Side-chain replacements in a minibinder against a Tenacibaculum maritimum lipoprotein

The starting design is a 76-residue helical minibinder that lies across a probable lipoprotein from Tenacibaculum maritimum. All structures and binding outcomes here come from a prediction model, with nothing measured.

Target sequence: MKNRINILLAFMLIAISCKAQNIDNIIADYITNLKQFDVQNNKMILIEENFDDFYNKIMDKWKVYNQDQCIQAINILKEVTKDNKNQRNRIKVVEFFTTLLSSDSLRIRSAVLTPLTVYRLSDYKKEAKNNIEKLFDITNEIYLRSEIYKLAGFLQLQEAERYLIERYFNKREKADRWNAMLSLARMGNKKALDFCIRKMKKDISKQNKFGYPSNIEEDAYYIRQPETLNLLLKISGNKSLVSDISKPSVKSNLGHLALSYVEISITNFPSRLYKEEGKSYEERIRLIEKWLKENKNNLILNKGIY

Starting binder: MTLIQKLEEFIKEQLKEVIPDKEEEVYDVLVLKMMKPYSKFASFNKLDIFSKENFKLFLKHKGDNVLPDGIEVKGL

Backbone model:
């Protein structure tokens, strides 16, 4: 009994030391030395199994990291938590990222906005929501205002809604107005929704040289209301090629992008209609359009994602 | 240099010309805002993405959708 316990304790101490050394090596390589982080399963699994140690070590070094190291840490924290089954890790990272929206560094404030959009509504607890809502009392954020507006719309923040109505309906402010209206439309404001739909329909109807809006499919998807599903279906019939930002030389079909946004928007989406064998792409769109009309009172929209 | 890096550098050079006298990090943020919308604009309209004139055309027609409040743009 005494020898078995000593052997088990020795194995436990060796295992703990190996894991701590492996986390230290990951931080040194990929954060301190800015080595390009690849998404290998074993490194992500090791970080997931030791997330508190990984996180605490990053926090201990945060004040001595330069901006590039901070941004690399933000990206790694996002990658290891965005699909992580452990919600507590996602909640912790979301709370930390929302504190960084008040950083003195524009680069750091900018670096957390896109990562914040990969988390679910349920990953935002009261503190994270408060950190974002406080930004609406601060008037000097010029460069990131639109992104903050859309994040607040996703989160359904009451003070943000009040601020946006006062500024853009009552005072009729024009700057950043489109993204303010997107945010209000996402929150269910009917006047903003009607404005957005009218503008998107006008842009779609322009067949002339510069009629295509730069982000119309993404904006219609962002609004997450039944009315914009019909716009996405109309765009789905458009087979124009659009380059992906990550692959400028590779083109993607705009219609396929818009149709995937319809699928993602609807929790009870009939995926069999989308992939039904023997049906043309145009037939699938018509079937989905018919289904939407027949089920418009039974739609469950996925408002829990950005 | 990758194609993405070339596009980032191109957009940054154009922004410095039409929105002068900003700190470097402002241009980095503006480049991030414009990469996707400009790429889609150029692709949809079959325009050369590395053309100075096409970037100015993008700002002229879509600038209100991508530029922050209070930014003055010169030379459009």
């Amino acid at each position: 009994m005494k020898n078995r316990i000593n052997i088990l304790l020795a194995f436990m101490l060796i295992a703990i030391s190996c894991k701590a050394q492996n986390i230290d090596n990951i931080i040194a390589d990929y954060i301190t030395n800015l080595k390009q982080f690849d998404v290998q399963n074993n490194k992500m699994i090791l970080i997931e199994e030791n997330f508190d140690d990984f996180y605490n070590k990053i926090m201990d070094k945060w004040k001595v990291y330069n901006q590039d190291q901070c941004i690399q840490a933000i990206n790694i924290l996002k990658e290891v938590t965005k699909d992580n089954k452990n919600q507590r890790n996602r909640i912790k990272v979301v709370e930390f990222f929302t504190t960084l929206l008040s950083s003195d560094s524009l680069r750091i404030r900018s670096a957390v906005l896109t990562p914040l959009t990969v988390y679910r509504l349920s990953d935002y607890k009261k503190e994270a929501k408060n950190n974002i809502e406080k930004l609406f009392d601060i008037t000097n954020e010029i460069y990131l205002r639109s992104e903050i507006y859309k994040l607040a719309g996703f989160l359904q923040l009451q003070e943000a809604e009040r601020y946006l109505i006062e500024r853009y309906f009552n005072k009729r402010e024009k700057a950043d107005r489109w993204n303010a209206m997107l945010s209000l439309a996402r929150m269910g404001n009917k006047k903003a929704l009607d404005f957005c739909i009218r503008k998107m329909k006008k842009d779609i109807s322009k067949q002339n040289k510069f009629g295509y809006p730069s982000n119309i499919e993404e904006d219609a998807y962002y609004i997450r209301q039944p009315e914009t599903l019909n716009l996405l279906l109309k765009i789905s019939g458009n087979k124009s090629l659009v380059s992906d930002i990550s692959k400028p030389s590779v083109k993607s079909n705009l219609g396929h992008l818009a149709l995937s946004y319809v699928e993602i928007s609807i929790t009870n989406f009939p995926s069999r209609l989308y992939k039904e064998e023997g049906k043309s792409y145009e037939e699938r769109i018509r079937l989905i359009e018919k289904w939407l009309k027949e089920n418009k009172n039974n739609l469950i929209l996925n408002k829990g994602i950005y | 240099m990758t194609l993405i890096q070339k596009l980032e550098e191109f957009i940054k050079e154009q922004l410095k010309e039409v929105i002068p006298d900003k700190e470097e990090e402002v241009y980095d943020v503006l480049v991030l805002k414009m990469m996707k919308p400009y790429s889609k604009f150029a692709s949809f309209n079959k325009l050369d993405i590395f053309s100075k004139e096409n970037f100015k055309l993008f700002l002229k027609h879509k600038g209100d959708n991508v530029l922050p409040d209070g930014i003055e743009v010169k030379g459009l």

The binder's second helix makes most of the contact, running from target Leu106 and Arg107, past Tyr143 and Glu147, to the regions around Phe210 and Val242. Its first helix reaches target Pro248, its third sits by Phe210 and Tyr212, and its tail lies against Tyr143 and Asp176. Throughout, residues numbered above 100 are the target's, and the rest are the binder's unless stated. Each variant is built on and compared with the current lead, initially the starting design.

K33I is strongly disfavored by the calculation. Binder Lys33 hydrogen-bonds to the backbone of target Tyr143 and forms a salt bridge with Glu147. Isoleucine's side chain can do neither, and the model no longer places the binder reliably, which suggests this lysine is an anchor.

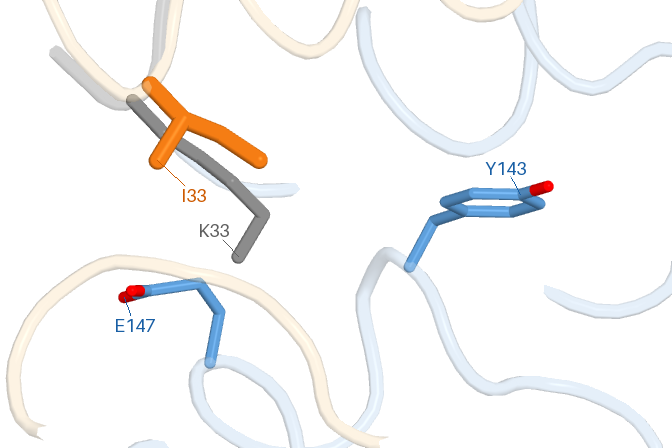
K33I beside target Tyr143 and Glu147, with the old side chain gray, the new one orange and target residues blue. The close-ups each come from a single predicted structure, whose polar contacts are dashed; the discussion ignores those that don't recur across predictions.

With K33F+K62E, the modelled interaction gets weaker. Phe33 rests against target Leu144 and Glu147, so some packing replaces the polar bonds. Glu62 gives up lysine's hydrogen bonds to the backbone of Phe210 and Tyr212 and only grazes that loop. Either loss could be responsible.

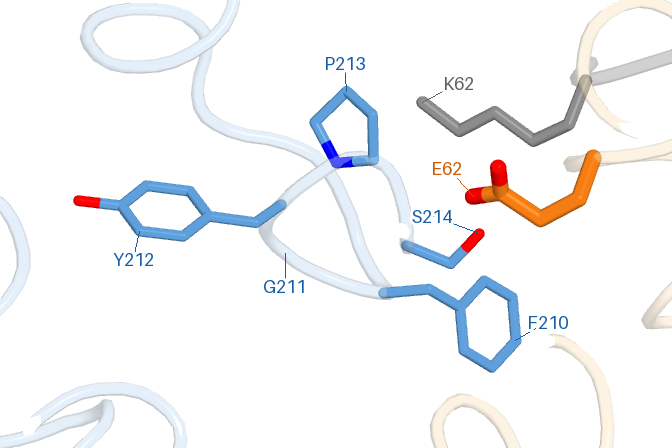
K62E with target Phe210 and Gly211 through Ser214.

F44M is favored by the calculation. Phe44 lies against target Tyr212 and Ser240, whereas Met44 reaches Val242 and Leu254, and binder Leu7 gains contact with Ile245. A flexible, unbranched chain probably fits this hydrophobic patch better than a rigid ring. This variant becomes the current lead.

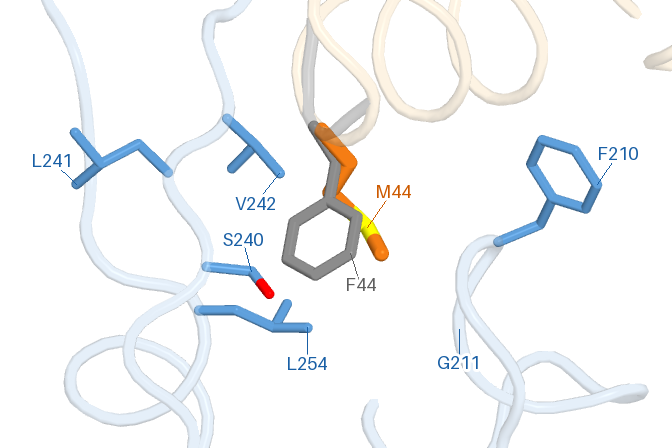
F44M, with the old binder laid onto the new pose, among target Phe210, Gly211, Ser240, Leu241, Val242 and Leu254.

L3Q+K22V+F41M+K62Y is inferior by the score. Gln3 loses leucine's contact with target Pro248, Val22 stays at the fringe of Tyr143, and Met41 keeps the contact with Phe210. Tyr62 trades a hydrogen bond to the Tyr212 backbone for bonds to the Phe210 and Gly211 backbone, plus packing on Phe210 and Pro213. Losing a nonpolar contact at position 3 is a plausible cost, but it is not isolated.

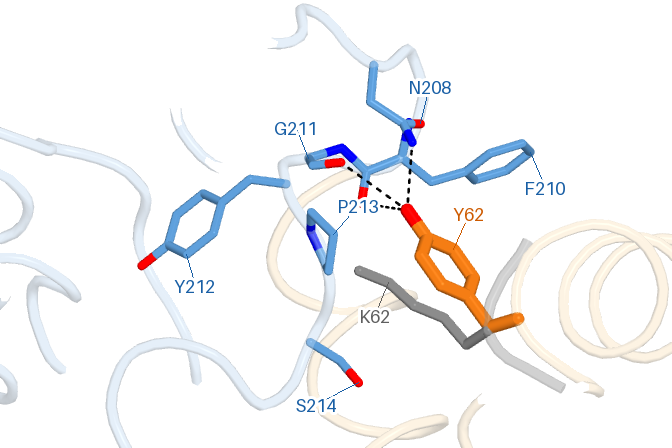
K62Y with target Asn208 and Phe210 through Ser214.

L32E is expected to reduce affinity sharply. Leu32 only brushes target Ser110, so its contacts do not explain why the model loses a dependable pose. Perhaps the leucine supports the binder's own fold, or a charge is poorly tolerated here.

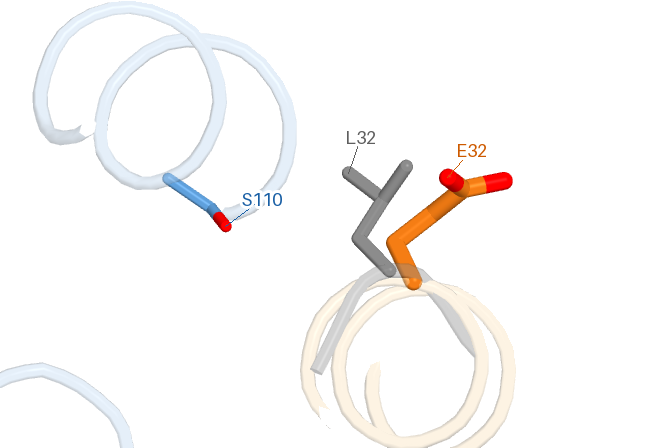
L32E near target Ser110.

For E25I+K40T, the modelled interaction gets much weaker. In the lead, Glu25 lies against target Leu106 and Arg107, while Lys40 hydrogen-bonds to Asn215, pairs with Glu217 and packs on Val242. Both replacements remove a charge and introduce a beta-branched residue, which helices generally dislike. No reliable pose remains, and the blame cannot be divided.

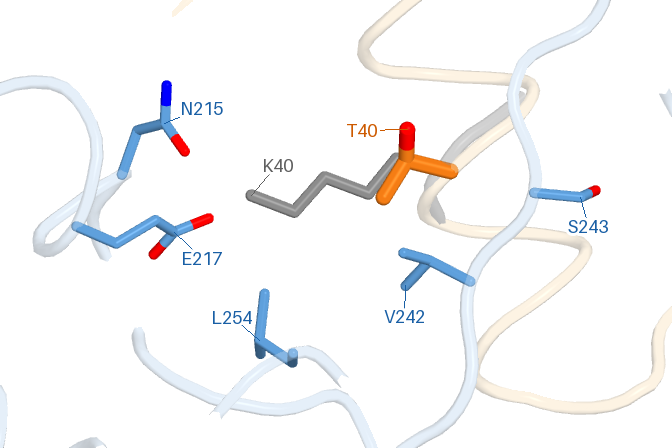
K40T, with the variant laid onto the earlier design's pose, near target Asn215, Glu217, Val242, Ser243 and Leu254.

S43E leaves the score about level. Ser43 touches target Val242 and hydrogen-bonds to the Ser243 backbone, while Glu43 finds no lasting partner. The first helix also loses contacts, but Lys40 gains a salt bridge with Glu218 and Lys62 a bond to the Ser214 backbone, which may compensate. The lead keeps serine.

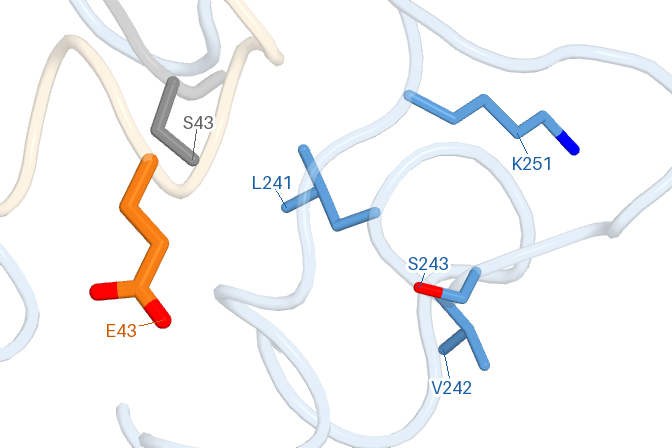
S43E with target Leu241, Val242, Ser243 and Lys251.

S39D makes little difference to predicted affinity. Ser39's contact with target Ile245 disappears, as do those of Met35 with Ile245 and Lys40 with Val242. These particular contacts seem dispensable, but the replacement offers no gain and is not kept.

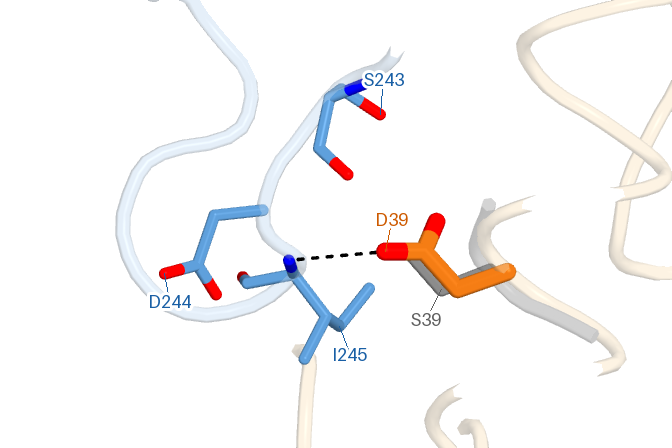
S39D beside target Ser243, Asp244 and Ile245.

E25D+N45M+N65M+L67M is superior by the score. Asp25 keeps the contacts with target Leu106 and Arg107, and Met45 packs on Pro213 where asparagine touched Phe210. Asn65 had bonded to the Pro213 backbone and touched Ser214, but Met65 lies against Trp178 and Lys199. Met67 just reaches Ala175, where leucine had no steady partner.

Nearby, binder Asp64 gains contact with target Lys174 and a backbone hydrogen bond with Ala175, while Phe41 and Leu57 leave Phe210. New nonpolar packing may help, although no single replacement can take the credit. All four go into the current lead.

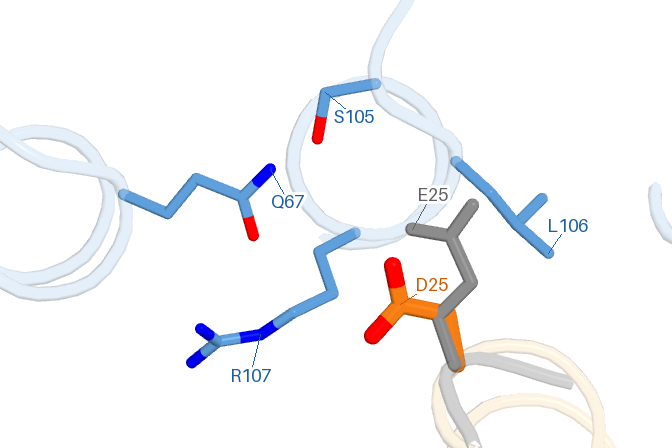
E25D with target Gln67, Ser105, Leu106 and Arg107.

The calculation disfavors S39V+M45A+P68N+D69Q. The pose shifts, with Val39 against target Ser243, Ala45 on Phe210 in place of Pro213, and Asn68 on Asp176 where proline met Tyr143. Asp69 had hydrogen-bonded to the backbone of Lys174, Ala175 and Asp176, and Gln69 keeps only a bond to Asp176. Removing a negative charge beside target Glu173 and Asp176 looks attractive, but any relief appears outweighed by the other changes.

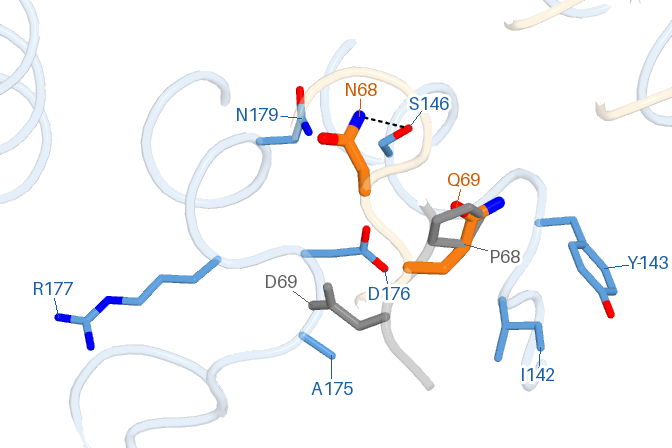
D69Q+P68N with target Ile142, Tyr143, Ser146, Ala175, Asp176, Arg177 and Asn179.

K33Y+H61Q is far inferior by the score. His61 only skims target Tyr212, whereas Lys33 still holds Tyr143 and Glu147, and the variant has no trustworthy pose. Given K33I, losing the lysine is the likelier cause, though Gln61 may contribute.

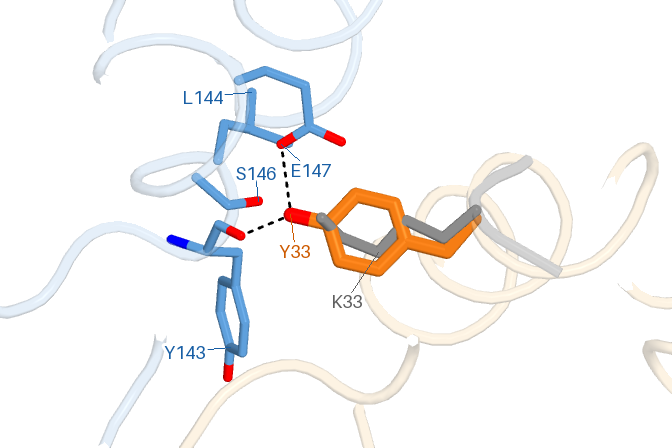
K33Y with target Tyr143, Leu144, Ser146 and Glu147.

F41W+D64E+D69N+I71V is expected to reduce affinity greatly. Trp41 exchanges packing on target Pro213 for a hydrogen bond to the Phe210 backbone, and Val71 stays on Tyr143. Glu64 loses Asp64's hold on Lys174 and Ala175, while Asn69 touches Ala175 but keeps a hydrogen bond only to the Lys174 backbone. Together these conservative-looking replacements loosen the grip on that loop, which may explain the drop.

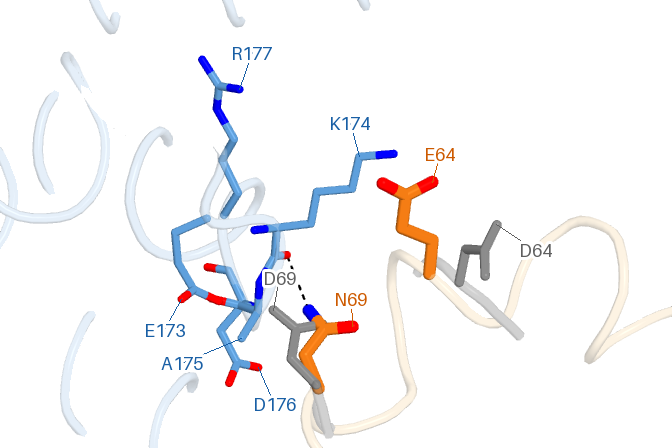
D69N+D64E against target Glu173, Lys174, Ala175, Asp176 and Arg177.

With V26W+K33Y+S43W+D69R, the modelled interaction gets far weaker. Tryptophans replace small residues lying against target Tyr143 and Val242, the Lys33 salt bridge is removed, and arginine displaces Asp69 from its backbone bonds. The model cannot settle on a pose, so crowding and lost polar contacts both remain possible causes.

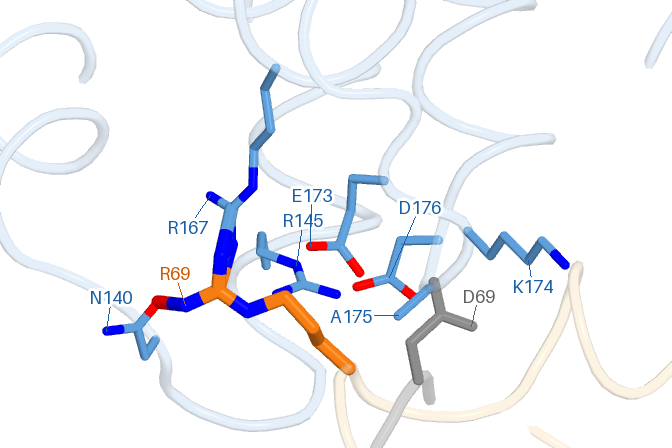
D69R with target Asn140, Arg145, Arg167 and Glu173 through Asp176.

H61F is neither favored nor disfavored by the calculation. Phe61 packs on target Tyr212 and makes a backbone hydrogen bond to it, where histidine hardly touched. The closer contact brings no clear benefit, and His61 stays.

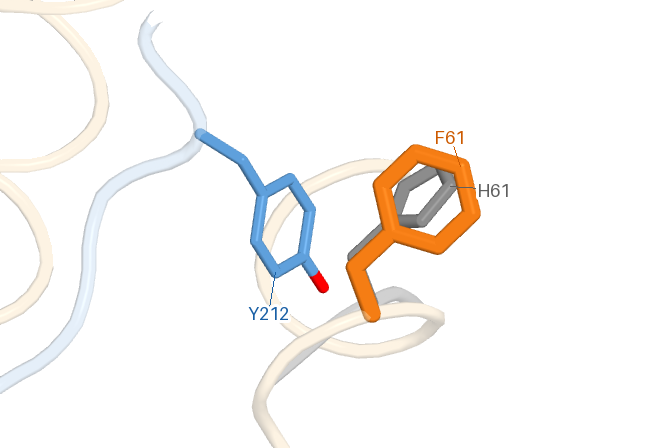
H61F beside target Tyr212.

L3Y+I4R is expected to enhance affinity. Leu3 touches target Pro248, while Tyr3 spreads across Ile245, Ser246 and Pro248. Arg4 makes less contact with Ile245 and Ser246 than isoleucine did, and Lys36 loses its salt bridge with Glu218. The broader aromatic face is a plausible source of the gain, though the pair is not separated. Both join the current lead.

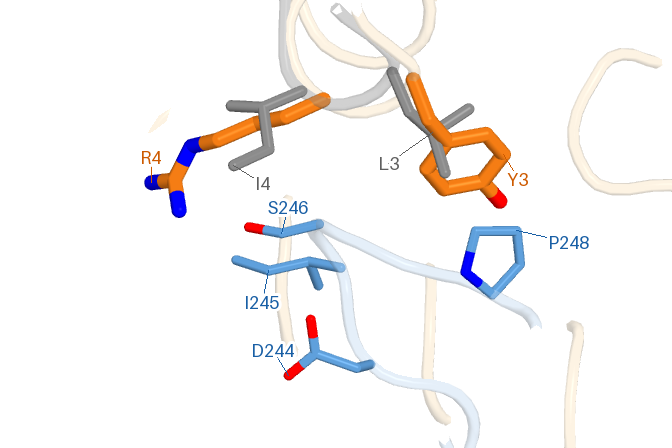
L3Y+I4R with target Asp244, Ile245, Ser246 and Pro248.

Y3W+D64W is heavily disfavored by the calculation. Trp3 keeps target Ile245 and Pro248 but loses Ser246. Trp64 has no stable partner, giving up Asp64's salt bridge with Lys174 and backbone bond with Ala175. Binder Lys40 and Met44 also lose Gln207. Position 64 is suspect, since the earlier variant carrying Glu64 lost the same loop contacts, but neither variant changes it alone.

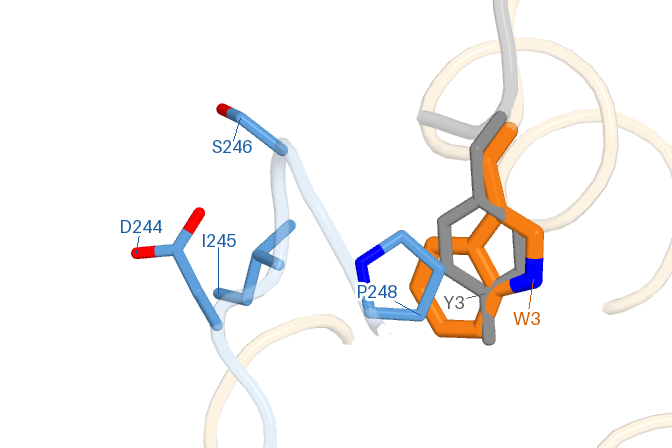
Y3W with target Asp244, Ile245, Ser246 and Pro248.

K36R+K40F+H61N+M65I scores as markedly inferior. Arg36 swaps contact with target Ile245 for a salt bridge with Glu218. Phe40 packs on Asn215, Val242 and Leu254 but forfeits lysine's salt bridge with Glu217 and its bonds to Gln207 and the Ser214 backbone. Asn61 moves from a hydrogen bond with Tyr212 to contact with Phe210, and Ile65 leaves Trp178 and Lys199 for Pro213. The new contacts apparently cannot make up for those surrendered.

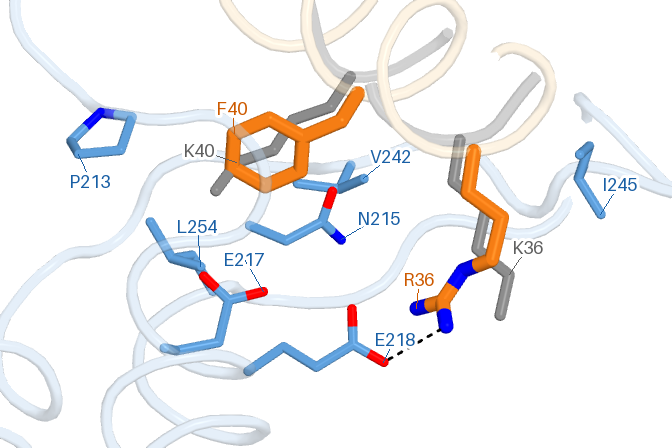
K40F+K36R with target Pro213, Asn215, Glu217, Glu218, Val242, Ile245 and Leu254.

The best design overall carries L3Y+I4R+E25D+F44M+N45M+N65M+L67M. It is far superior to the start by the score, and its interface is predicted with confidence.

Final binder: MTYRQKLEEFIKEQLKEVIPDKEEDVYDVLVLKMMKPYSKFASMMKLDIFSKENFKLFLKHKGDMVMPDGIEVKGL

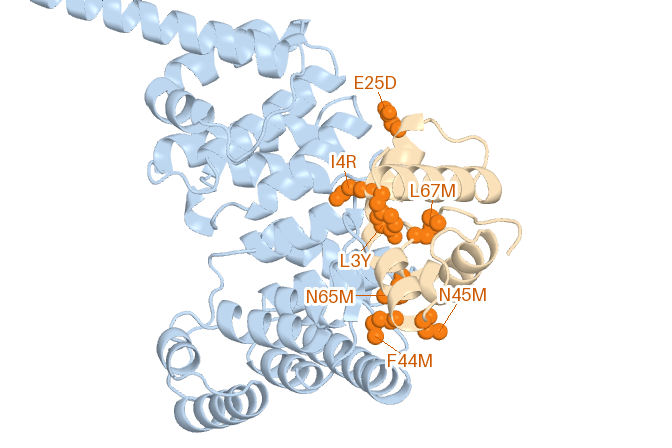
The whole final complex, with the target pale blue, the binder pale orange and side chains that differ from the start as orange spheres.

The predictions favor a binder that combines specific polar anchors with well-fitted nonpolar packing. The best-supported anchor is Lys33, which meets target Glu147 and the Tyr143 backbone. Lys40 by Glu217, Lys62 on the loop around Pro213, and Asp64 and Asp69 on the loop around Ala175 also appear to matter, although they are only replaced in combinations. Asp25 supplies a short acidic side chain beside Leu106 and Arg107.

For packing, the clearest predicted preference is methionine over phenylalanine at position 44, against target Val242 and Leu254. Tyrosine at 3 over Ile245 and Pro248, methionine at 45 on Pro213 and methionine at 65 on Trp178 come from favored combinations. Positions 39, 43 and 61 each tolerate a single replacement without benefit. The calculations argue against trading the lysine anchors for hydrophobic residues, putting glutamate in place of Leu32, or altering the aspartates at 64 and 69, even where nearby like charges make a replacement look sensible.